Minibinder designs against a Devosiaceae DUF4376 domain-containing protein

Target sequence: MAEDWSKVAQEVEAALASIGDVSQPNGYPATIRRVVPGTPDPSTPWIPTEPTITYTPVIALQSDKELRDINGTLIGMTKRTVTISGAAGIAPTDDDTILLGEALTFADAADDATHAWEEIQAVRALSPAGIAVLYDLDLAL

Starting binder, 90 residues: SKERERERERYKRPLERLKDRLLKDKKRQKKDAYIYYKRKIKEVRREGGGEEGAEEEIEELEEEMEEILEAYDERREKLEKRMDRILERV

Folding the sequences together gives this model.
Amino acid sequence: MAEDWSKVAQEVEAALASIGDVSQPNGYPATIRRVVPGTPDPSTPWIPTEPTITYTPVIALQSDKELRDINGTLIGMTKRTVTISGAAGIAPTDDDTILLGEALTFADAADDATHAWEEIQAVRALSPAGIAVLYDLDLAL
Amino acid sequence: SKERERERERYKRPLERLKDRLLKDKKRQKKDAYIYYKRKIKEVRREGGGEEGAEEEIEELEEEMEEILEAYDERREKLEKRMDRILERV
């Protein structure tokens, strides 16, 4: 069963990739951005080092839900949930941000501030036997 | 046992939700394509005023639309079979 879960994750990735329309055959592009704090140089520990920023292209399926109170009154905000495969190449965290609609590479880092990075509020993993099959990401409003 | 069945249901439920969301998105894509072609045909009909060239263009658009809508149906069926295969492994 454990070896089958990584194959299931690969099949989930393929399913996400297959959702593309006839003009966009590779699924919905997105990018997960991670900021890793720099490690100070021991010889000059008072000088802060620059953080490392990574960009991981992923295939993401967005799901929006209307938010309603117990009386059914629309409160005007949709909750946004994004699903990626466990085989996407990154295990996202709530410290990461995500850009929907565009797959960026490290070469695009100079334009980082021009993109609409969204905060990840929560991450839920489906991880049978410790092997991630998919992640559900709850985004900020 | 009931515990084993509950564990399988726990793993299956998120995958079943994923299947439903994927199929729903594919249906939406098909609907959007249909609307796009109907709008294009309406524009050609309005601008062409019944000319023979306009009728030929409309026929080409209708044939193209049928091919595209069928392609979406085929992709949706393939996706459903993939998700069913995933769910059988659980």

The site on the DUF4376 protein ran along a helical stretch near its N-terminus (Trp5 to Ser18), through the following loop (Ile19 to Tyr28), and onto strands bearing Leu61, Thr83 and Leu126. The binder's first helix lay against the strands and loop, and its second followed the loop and helical stretch. All structures were modeled, so every effect on binding described here is a prediction and none was measured. Each design was made from the best one so far, called the parent, and compared with it.

Design 1. Lysine 2 was changed to asparagine. At the start of the first helix, the lysine had no steady contact with the target. The design was predicted to match the parent, which was kept. The asparagine made no steady contact either. A salt bridge from binder Arg21 to target Asp136 disappeared without apparent cost.

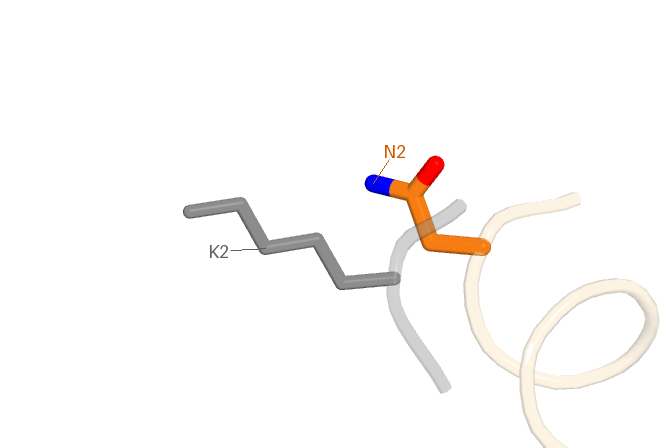
Lysine 2 to asparagine, with the old side chain gray and the new one orange; target residues, blue in the close-ups, are too distant to appear here. Dashes in these pictures mark polar contacts in a single prediction; some don't hold up in repeat predictions, and the text doesn't count them.

Design 2. Glutamate 57, in the second helix and without a lasting target contact, became lysine. With this mutation the binder was expected to bind about as before, and the parent stayed. The lysine also remained clear of the target, which probably explains why the charge could be reversed.

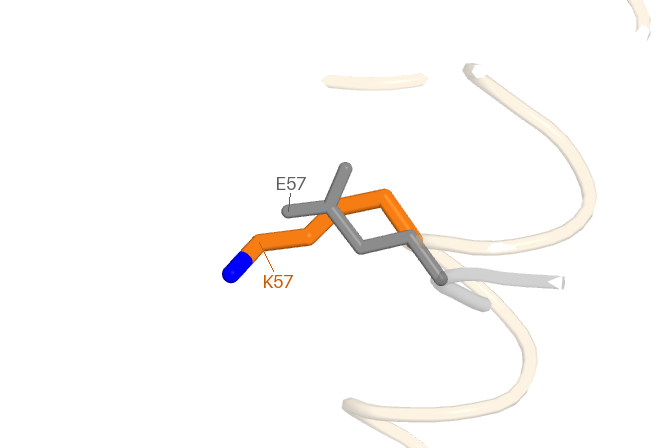
Glutamate 57 to lysine, with no target residue near enough to draw.

Design 3. Two first-helix mutations were combined, leucine 18 to glutamine and leucine 22 to alanine. Leu18 had lightly brushed target Val12, Leu16, Leu61, Thr83 and Leu134, while Leu22 had rested against target Ile19 and Leu61. The predicted consequence for complex formation was a large loss, and both were discarded. No reliable binding arrangement emerged. A polar amide and a lone methyl group were probably poor cover for this largely hydrophobic patch, though their effects could not be separated.

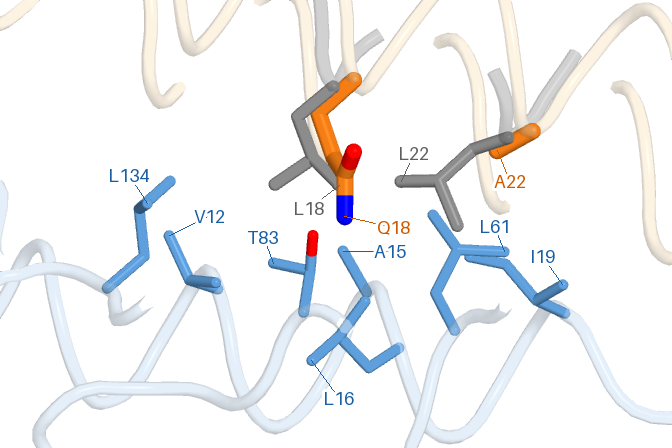
Leucine 18 to glutamine and leucine 22 to alanine, with target Val12, Leu16, Ile19, Leu61, Thr83 and Leu134.

Design 4. Arginine 75 in the second helix became methionine. The arginine had hydrogen-bonded to the backbone of target Asp21 and lain against target Val22. The design stood level with the parent in the predictions and was not adopted. Methionine kept the Val22 contact but lost the hydrogen bond, and binder Arg21 again lost its salt bridge. Nonpolar contact with the loop seemed enough to maintain the fit.

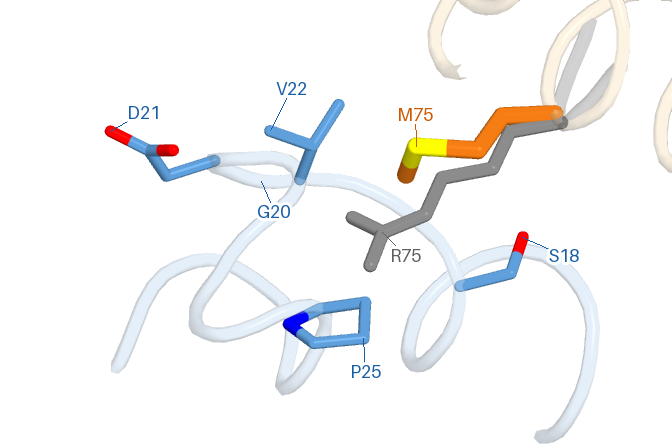
Arginine 75 to methionine, beside target Gly20, Asp21 and Val22.

Design 5. Arginine 82 was changed to tryptophan. From the second helix, the arginine had formed a salt bridge with target Glu11 and lain across target Ala14 and Ala15. This binder was expected to bind far worse, and the parent was retained. It could not be placed on the target with confidence. Arginine offers both a flexible nonpolar stem and a charged tip, whereas tryptophan cannot form the salt bridge and may have been too bulky against the target helix.

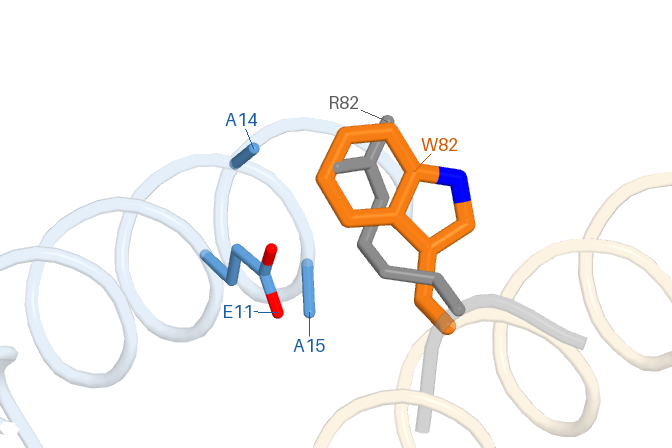
Arginine 82 to tryptophan, with target Glu11, Ala14 and Ala15.

Design 6. Isoleucine 86, which sat against target Glu11 and Val12 late in the second helix, became threonine. The modeled effect on complex formation was negligible, and isoleucine stayed. Threonine retained the Glu11 contact and lost the one with Val12. Its similar branched shape may have made it an adequate substitute.

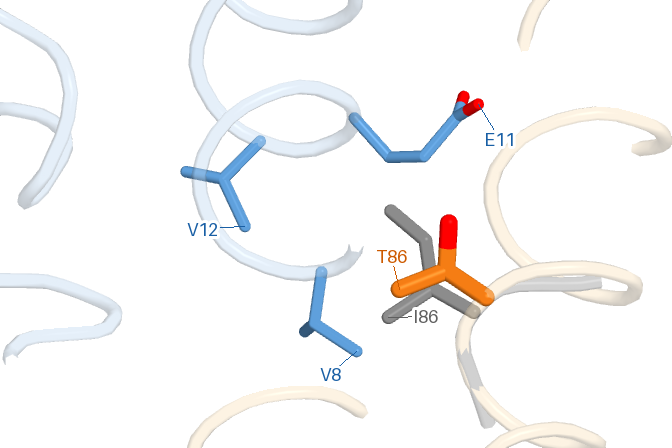
Isoleucine 86 to threonine, near target Val8, Glu11 and Val12.

Design 7. Valine 90, the binder's last residue, was changed to leucine. The valine had rested on target Trp5. The design was predicted to underperform the parent and was dropped. Leucine still touched Trp5, so the contacts did not explain the decline. The shorter valine may simply have fitted better.

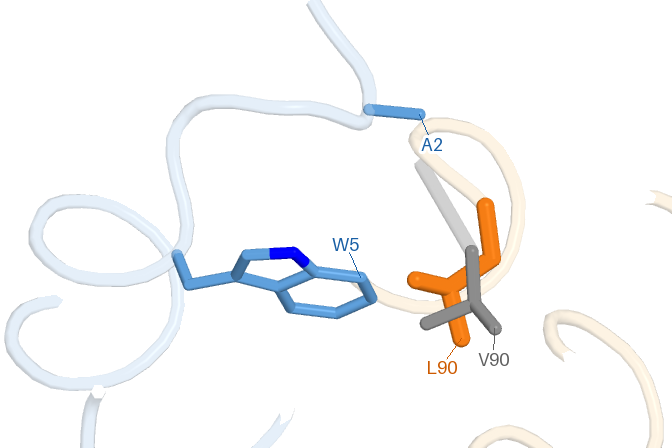
Valine 90 to leucine, with target Ala2 and Trp5.

Design 8. Leucine 18 alone was changed to valine, at the first-helix position that grazed target Val12, Leu16, Leu61, Thr83 and Leu134. Binding was expected to be much weaker, and leucine was kept. The model gave no dependable placement of the binder. Valine is hydrophobic but shorter, and the glutamine of design 3 was long but polar, suggesting that this position needed both reach and nonpolar character. Light contacts had not meant that the residue was dispensable.

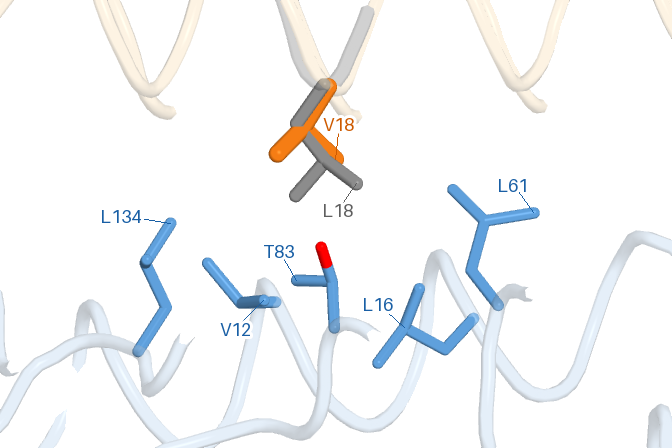
Leucine 18 to valine, facing target Val12, Leu16, Leu61, Thr83 and Leu134.

Design 9. Arginine 28 in the first helix, which hydrogen-bonded to target Tyr28, became valine. The computed result for the complex was a loss, so the parent stood. Valine made no steady target contact, binder Asp25 stopped lying against Tyr28, and binder Arg21 lost its salt bridge. That bridge had vanished harmlessly before, so the looser hold on Tyr28 was the likelier cause.

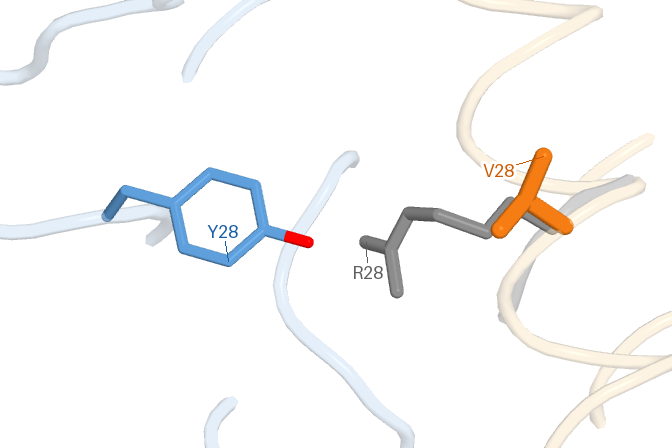
Arginine 28 to valine, beside target Tyr28.

Design 10. Glutamine 29 to lysine was combined with leucine 79 to alanine. In the first helix, Gln29 had hydrogen-bonded to target Tyr28 and the backbone of target Ile19; in the second, Leu79 had contacted target Ala15. The design was predicted to outperform the parent and replaced it. Lys29 lay against target Asp21 and Tyr28 and formed a salt bridge with Asp21, while Ala79 only grazed target Ser18. Binder Leu18 settled onto target Thr83, and binder Asp25 onto target Leu61. Meanwhile, binder Arg21 left Leu61, and binder Lys26 lost its bond to the Ser18 backbone. The new charge pair may have helped, as may the room freed by alanine, but neither mutation was tried alone.

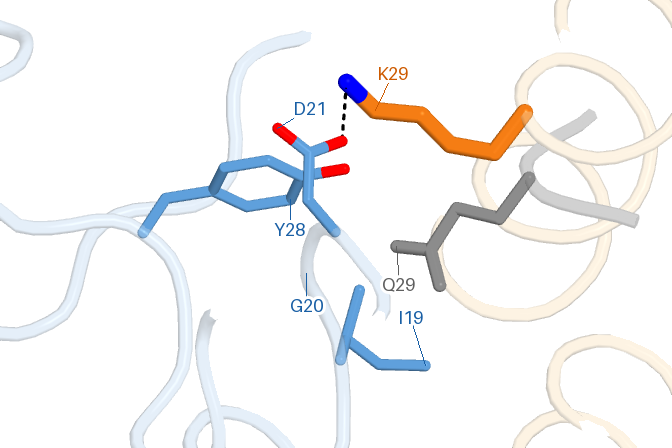
Glutamine 29 to lysine, with target Ile19, Gly20, Asp21 and Tyr28.

Design 11. Arginine 89, at the end of the second helix, became phenylalanine. The arginine had made only glancing contact with target Lys7 and Glu11. Binding was expected to be about the same, and the design 10 parent remained. The ring lay against target Ala2, Glu3, Asp4 and Val8. The added contact brought no evident benefit, perhaps because much of that surface was acidic.

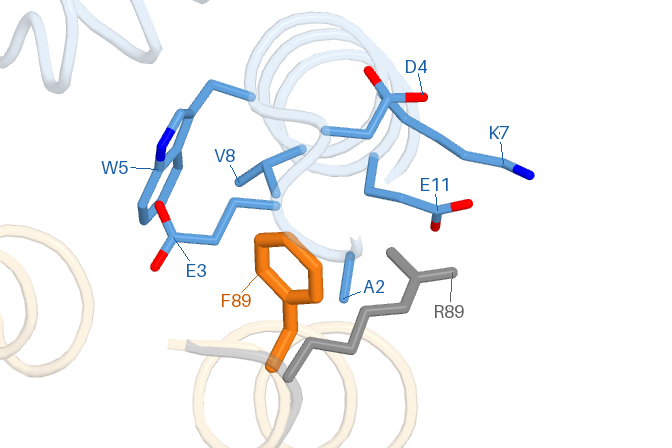
Arginine 89 to phenylalanine, with target Ala2, Glu3, Asp4, Lys7, Val8 and Glu11.

Design 12. The same arginine 89, loosely near target Lys7 and Glu11, was changed to methionine. The predicted effect on complex formation was a gain, and this design became the parent. Met89 lay along target Lys7 and Val8, and its backbone hydrogen-bonded to that of target Ala2. Removing a positive charge near Lys7 could not be the whole explanation, since phenylalanine had done that too. The flexible side chain may have let the helix end sit more closely against the target.

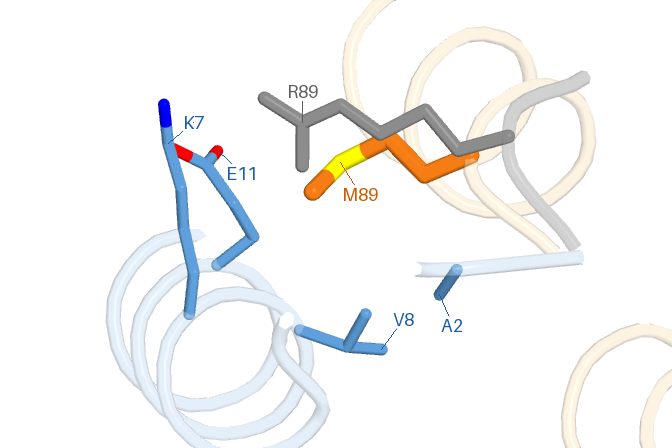
Arginine 89 to methionine, with target Ala2, Lys7, Val8 and Glu11.

Design 13. Tyrosine 11 to isoleucine was paired with methionine 89 to isoleucine. Tyr11, in the first helix, had contacted target Met1, Trp5, Leu126 and Pro128, while Met89 had lain on target Lys7 and Val8 and bonded to the Ala2 backbone. The design was predicted to equal the parent, and neither mutation was kept. Ile11 retained its predecessor's partners except Met1. Ile89 kept only the backbone bond, and binder Ala71 lost touch with target Val22. The backbone bond may therefore have mattered more than methionine's side-chain contacts, although the two mutations could have offset each other.

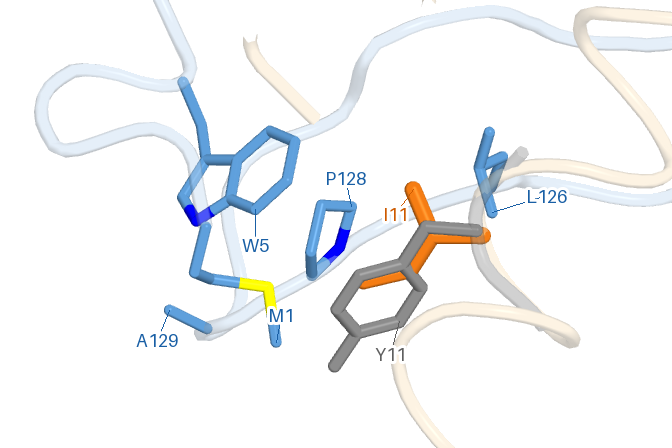
Tyrosine 11 to isoleucine, with target Met1, Trp5, Leu126 and Pro128.

Design 14. Arginine 75 became glutamine. In this parent, the arginine had hydrogen-bonded to the backbone of target Gly20, Asp21 and Val22 and leaned on Val22. The binder was expected to bind better and became the new parent. Gln75 lay against target Ile19 and kept the Gly20 bond. Binder Arg21 gained a hydrogen bond to target Ser63, and binder Tyr72 lost contact with target Asp21. Glutamine may have suited the loop by combining a closer fit with a hydrogen bond, which the methionine tried on an earlier parent could not supply.

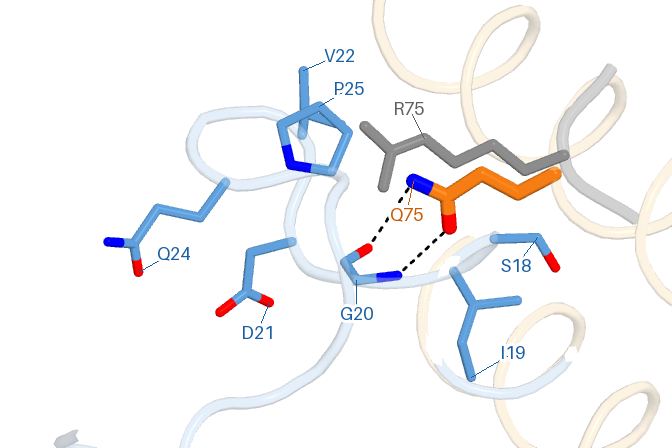
Arginine 75 to glutamine, with target Ile19, Gly20, Asp21 and Val22.

Design 15. Lysine 2 to asparagine was combined with aspartate 25 to histidine. Lys2 had no steady partner, whereas Asp25, in the first helix, had hydrogen-bonded to target Tyr28 and lain against it and target Leu61. The modeled consequence was a loss in binding, and both mutations were dropped. Asn2 stayed clear of the target. His25 kept the Tyr28 interactions but exchanged Leu61 for Ile19. Binder Lys26 traded its Tyr28 bond for one to the Ile19 backbone, binder Lys29 left Tyr28, and binder Ala71 left target Val22. Since the asparagine had been neutral in design 1, histidine was the likelier cause.

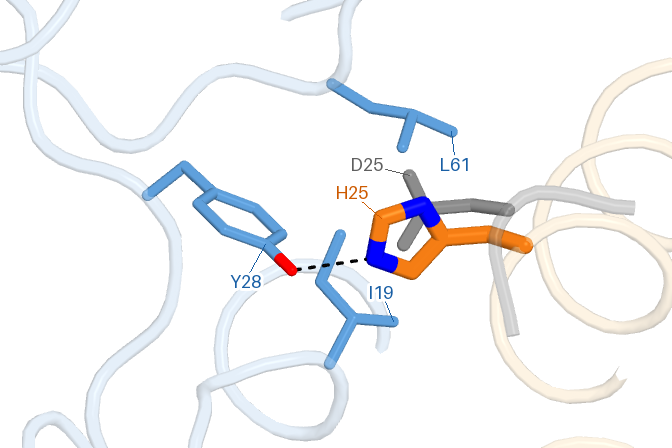
Aspartate 25 to histidine, with target Ile19, Tyr28 and Leu61.

Design 16. Aspartate 25 to histidine was paired with alanine 71 to methionine. Asp25 had engaged target Tyr28 and Leu61, and Ala71, in the second helix, had touched target Val22. The design was predicted to fall short of the parent, which was kept. Both new residues preserved those contacts, but their neighbors shifted. Binder Lys29 again left Tyr28, binder Gln75 left target Ile19, and binder Tyr72 moved from Val22 to a hydrogen-bonded contact with target Asp21. The recurring loss at Lys29 suggested that histidine's ring crowded the Tyr28 region, though methionine may also have contributed.

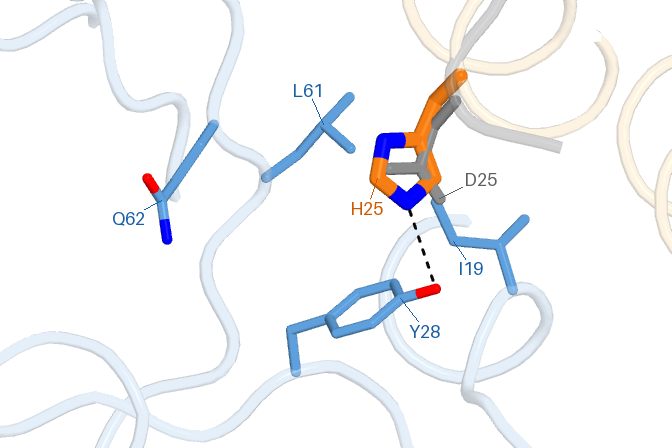
Aspartate 25 to histidine, near target Ile19, Tyr28, Leu61 and Gln62.

Design 17. Lysine 29 to glutamate was combined with methionine 83 to lysine. Lys29 had formed the salt bridge with target Asp21 and rested on target Tyr28, while Met83, in the second helix, had just brushed target Ala15. Binding was expected to be far worse, and the parent stayed. No credible arrangement of the complex was found. Glutamate would have faced a like charge at Asp21, and lysine would have brought a charge near a nonpolar surface. Either or both could have been responsible.

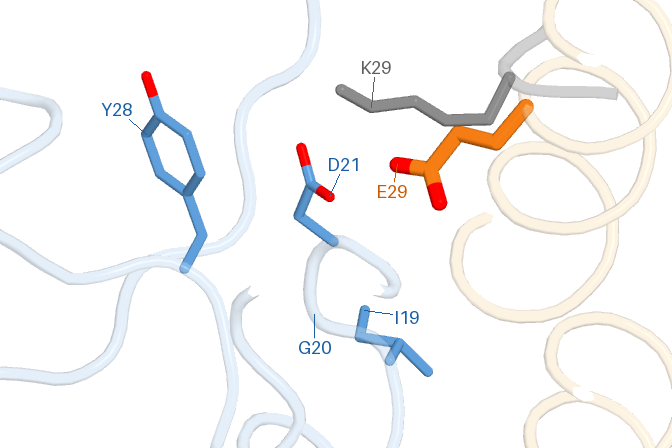
Lysine 29 to glutamate, with target Ile19, Gly20, Asp21 and Tyr28.

Design 18. Tyrosine 11 to glutamine was paired with methionine 89 to valine. Tyr11 had covered target Trp5, Leu126 and Pro128, and Met89 had contacted target Lys7, Val8 and Glu11 while bonding to the Ala2 backbone. The predictions showed no real difference in complex formation, and the parent was retained. Gln11 kept Trp5 and Leu126, and Val89 kept only the backbone bond. Binder Pro14 gained contact with target Leu134, while binder Val90 lost a backbone bond to target Met1. As in design 13, both positions appeared to tolerate smaller side chains while the Ala2 bond persisted.

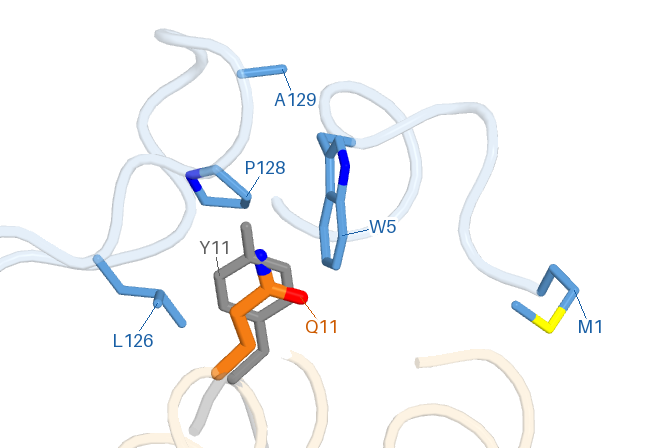
Tyrosine 11 to glutamine, with target Met1, Trp5, Leu126 and Pro128.

The best binder was design 14, which carried glutamine 29 to lysine, arginine 75 to glutamine, leucine 79 to alanine and arginine 89 to methionine. It was predicted to bind far better than the starting design, with a confidently modeled interface.

Final sequence: SKERERERERYKRPLERLKDRLLKDKKRKKKDAYIYYKRKIKEVRREGGGEEGAEEEIEELEEEMEEILEAYDEQREKAEKRMDRILEMV

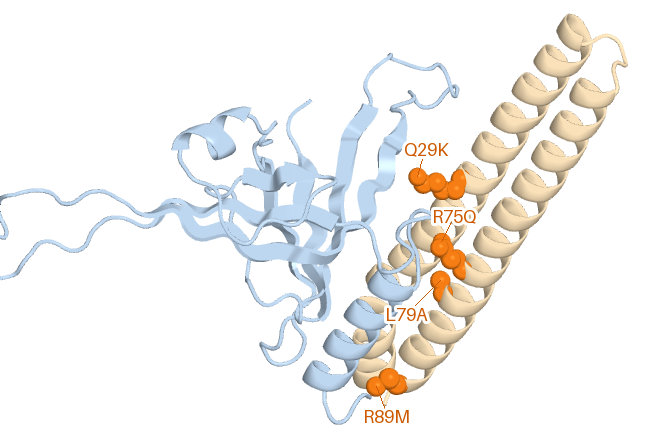
The whole final complex, with the target pale blue, the binder pale orange and the side chains that differ from the start as orange spheres.

The predictions favored a hydrophobic center, with binder Leu18 reaching toward target Thr83 and binder Leu22 covering target Ile19 and Leu61. They also favored positive charges opposite the target's acids, namely binder Arg82 at Glu11 and binder Lys29 at Asp21, though the lysine's contribution was never isolated. Along the target loop, the preferred binder residues were a compact Asp25 and a long, hydrogen-bonding Arg28 near Tyr28, and a neutral, polar Gln75 near Ile19 and Gly20. At the target's N-terminus, the models favored an uncharged, nonaromatic binder residue 89 with its backbone bonded to Ala2, followed by valine against Trp5. Binder positions 2, 57 and 86, and probably 11, were more forgiving.

The predictions argued against shortening binder Leu18, replacing Arg82 with a bulky aromatic, putting valine at 28 or enlarging Val90. On the evidence of paired mutations, they also disfavored glutamine at 18 with alanine at 22, histidine at 25, and glutamate at 29 with lysine at 83.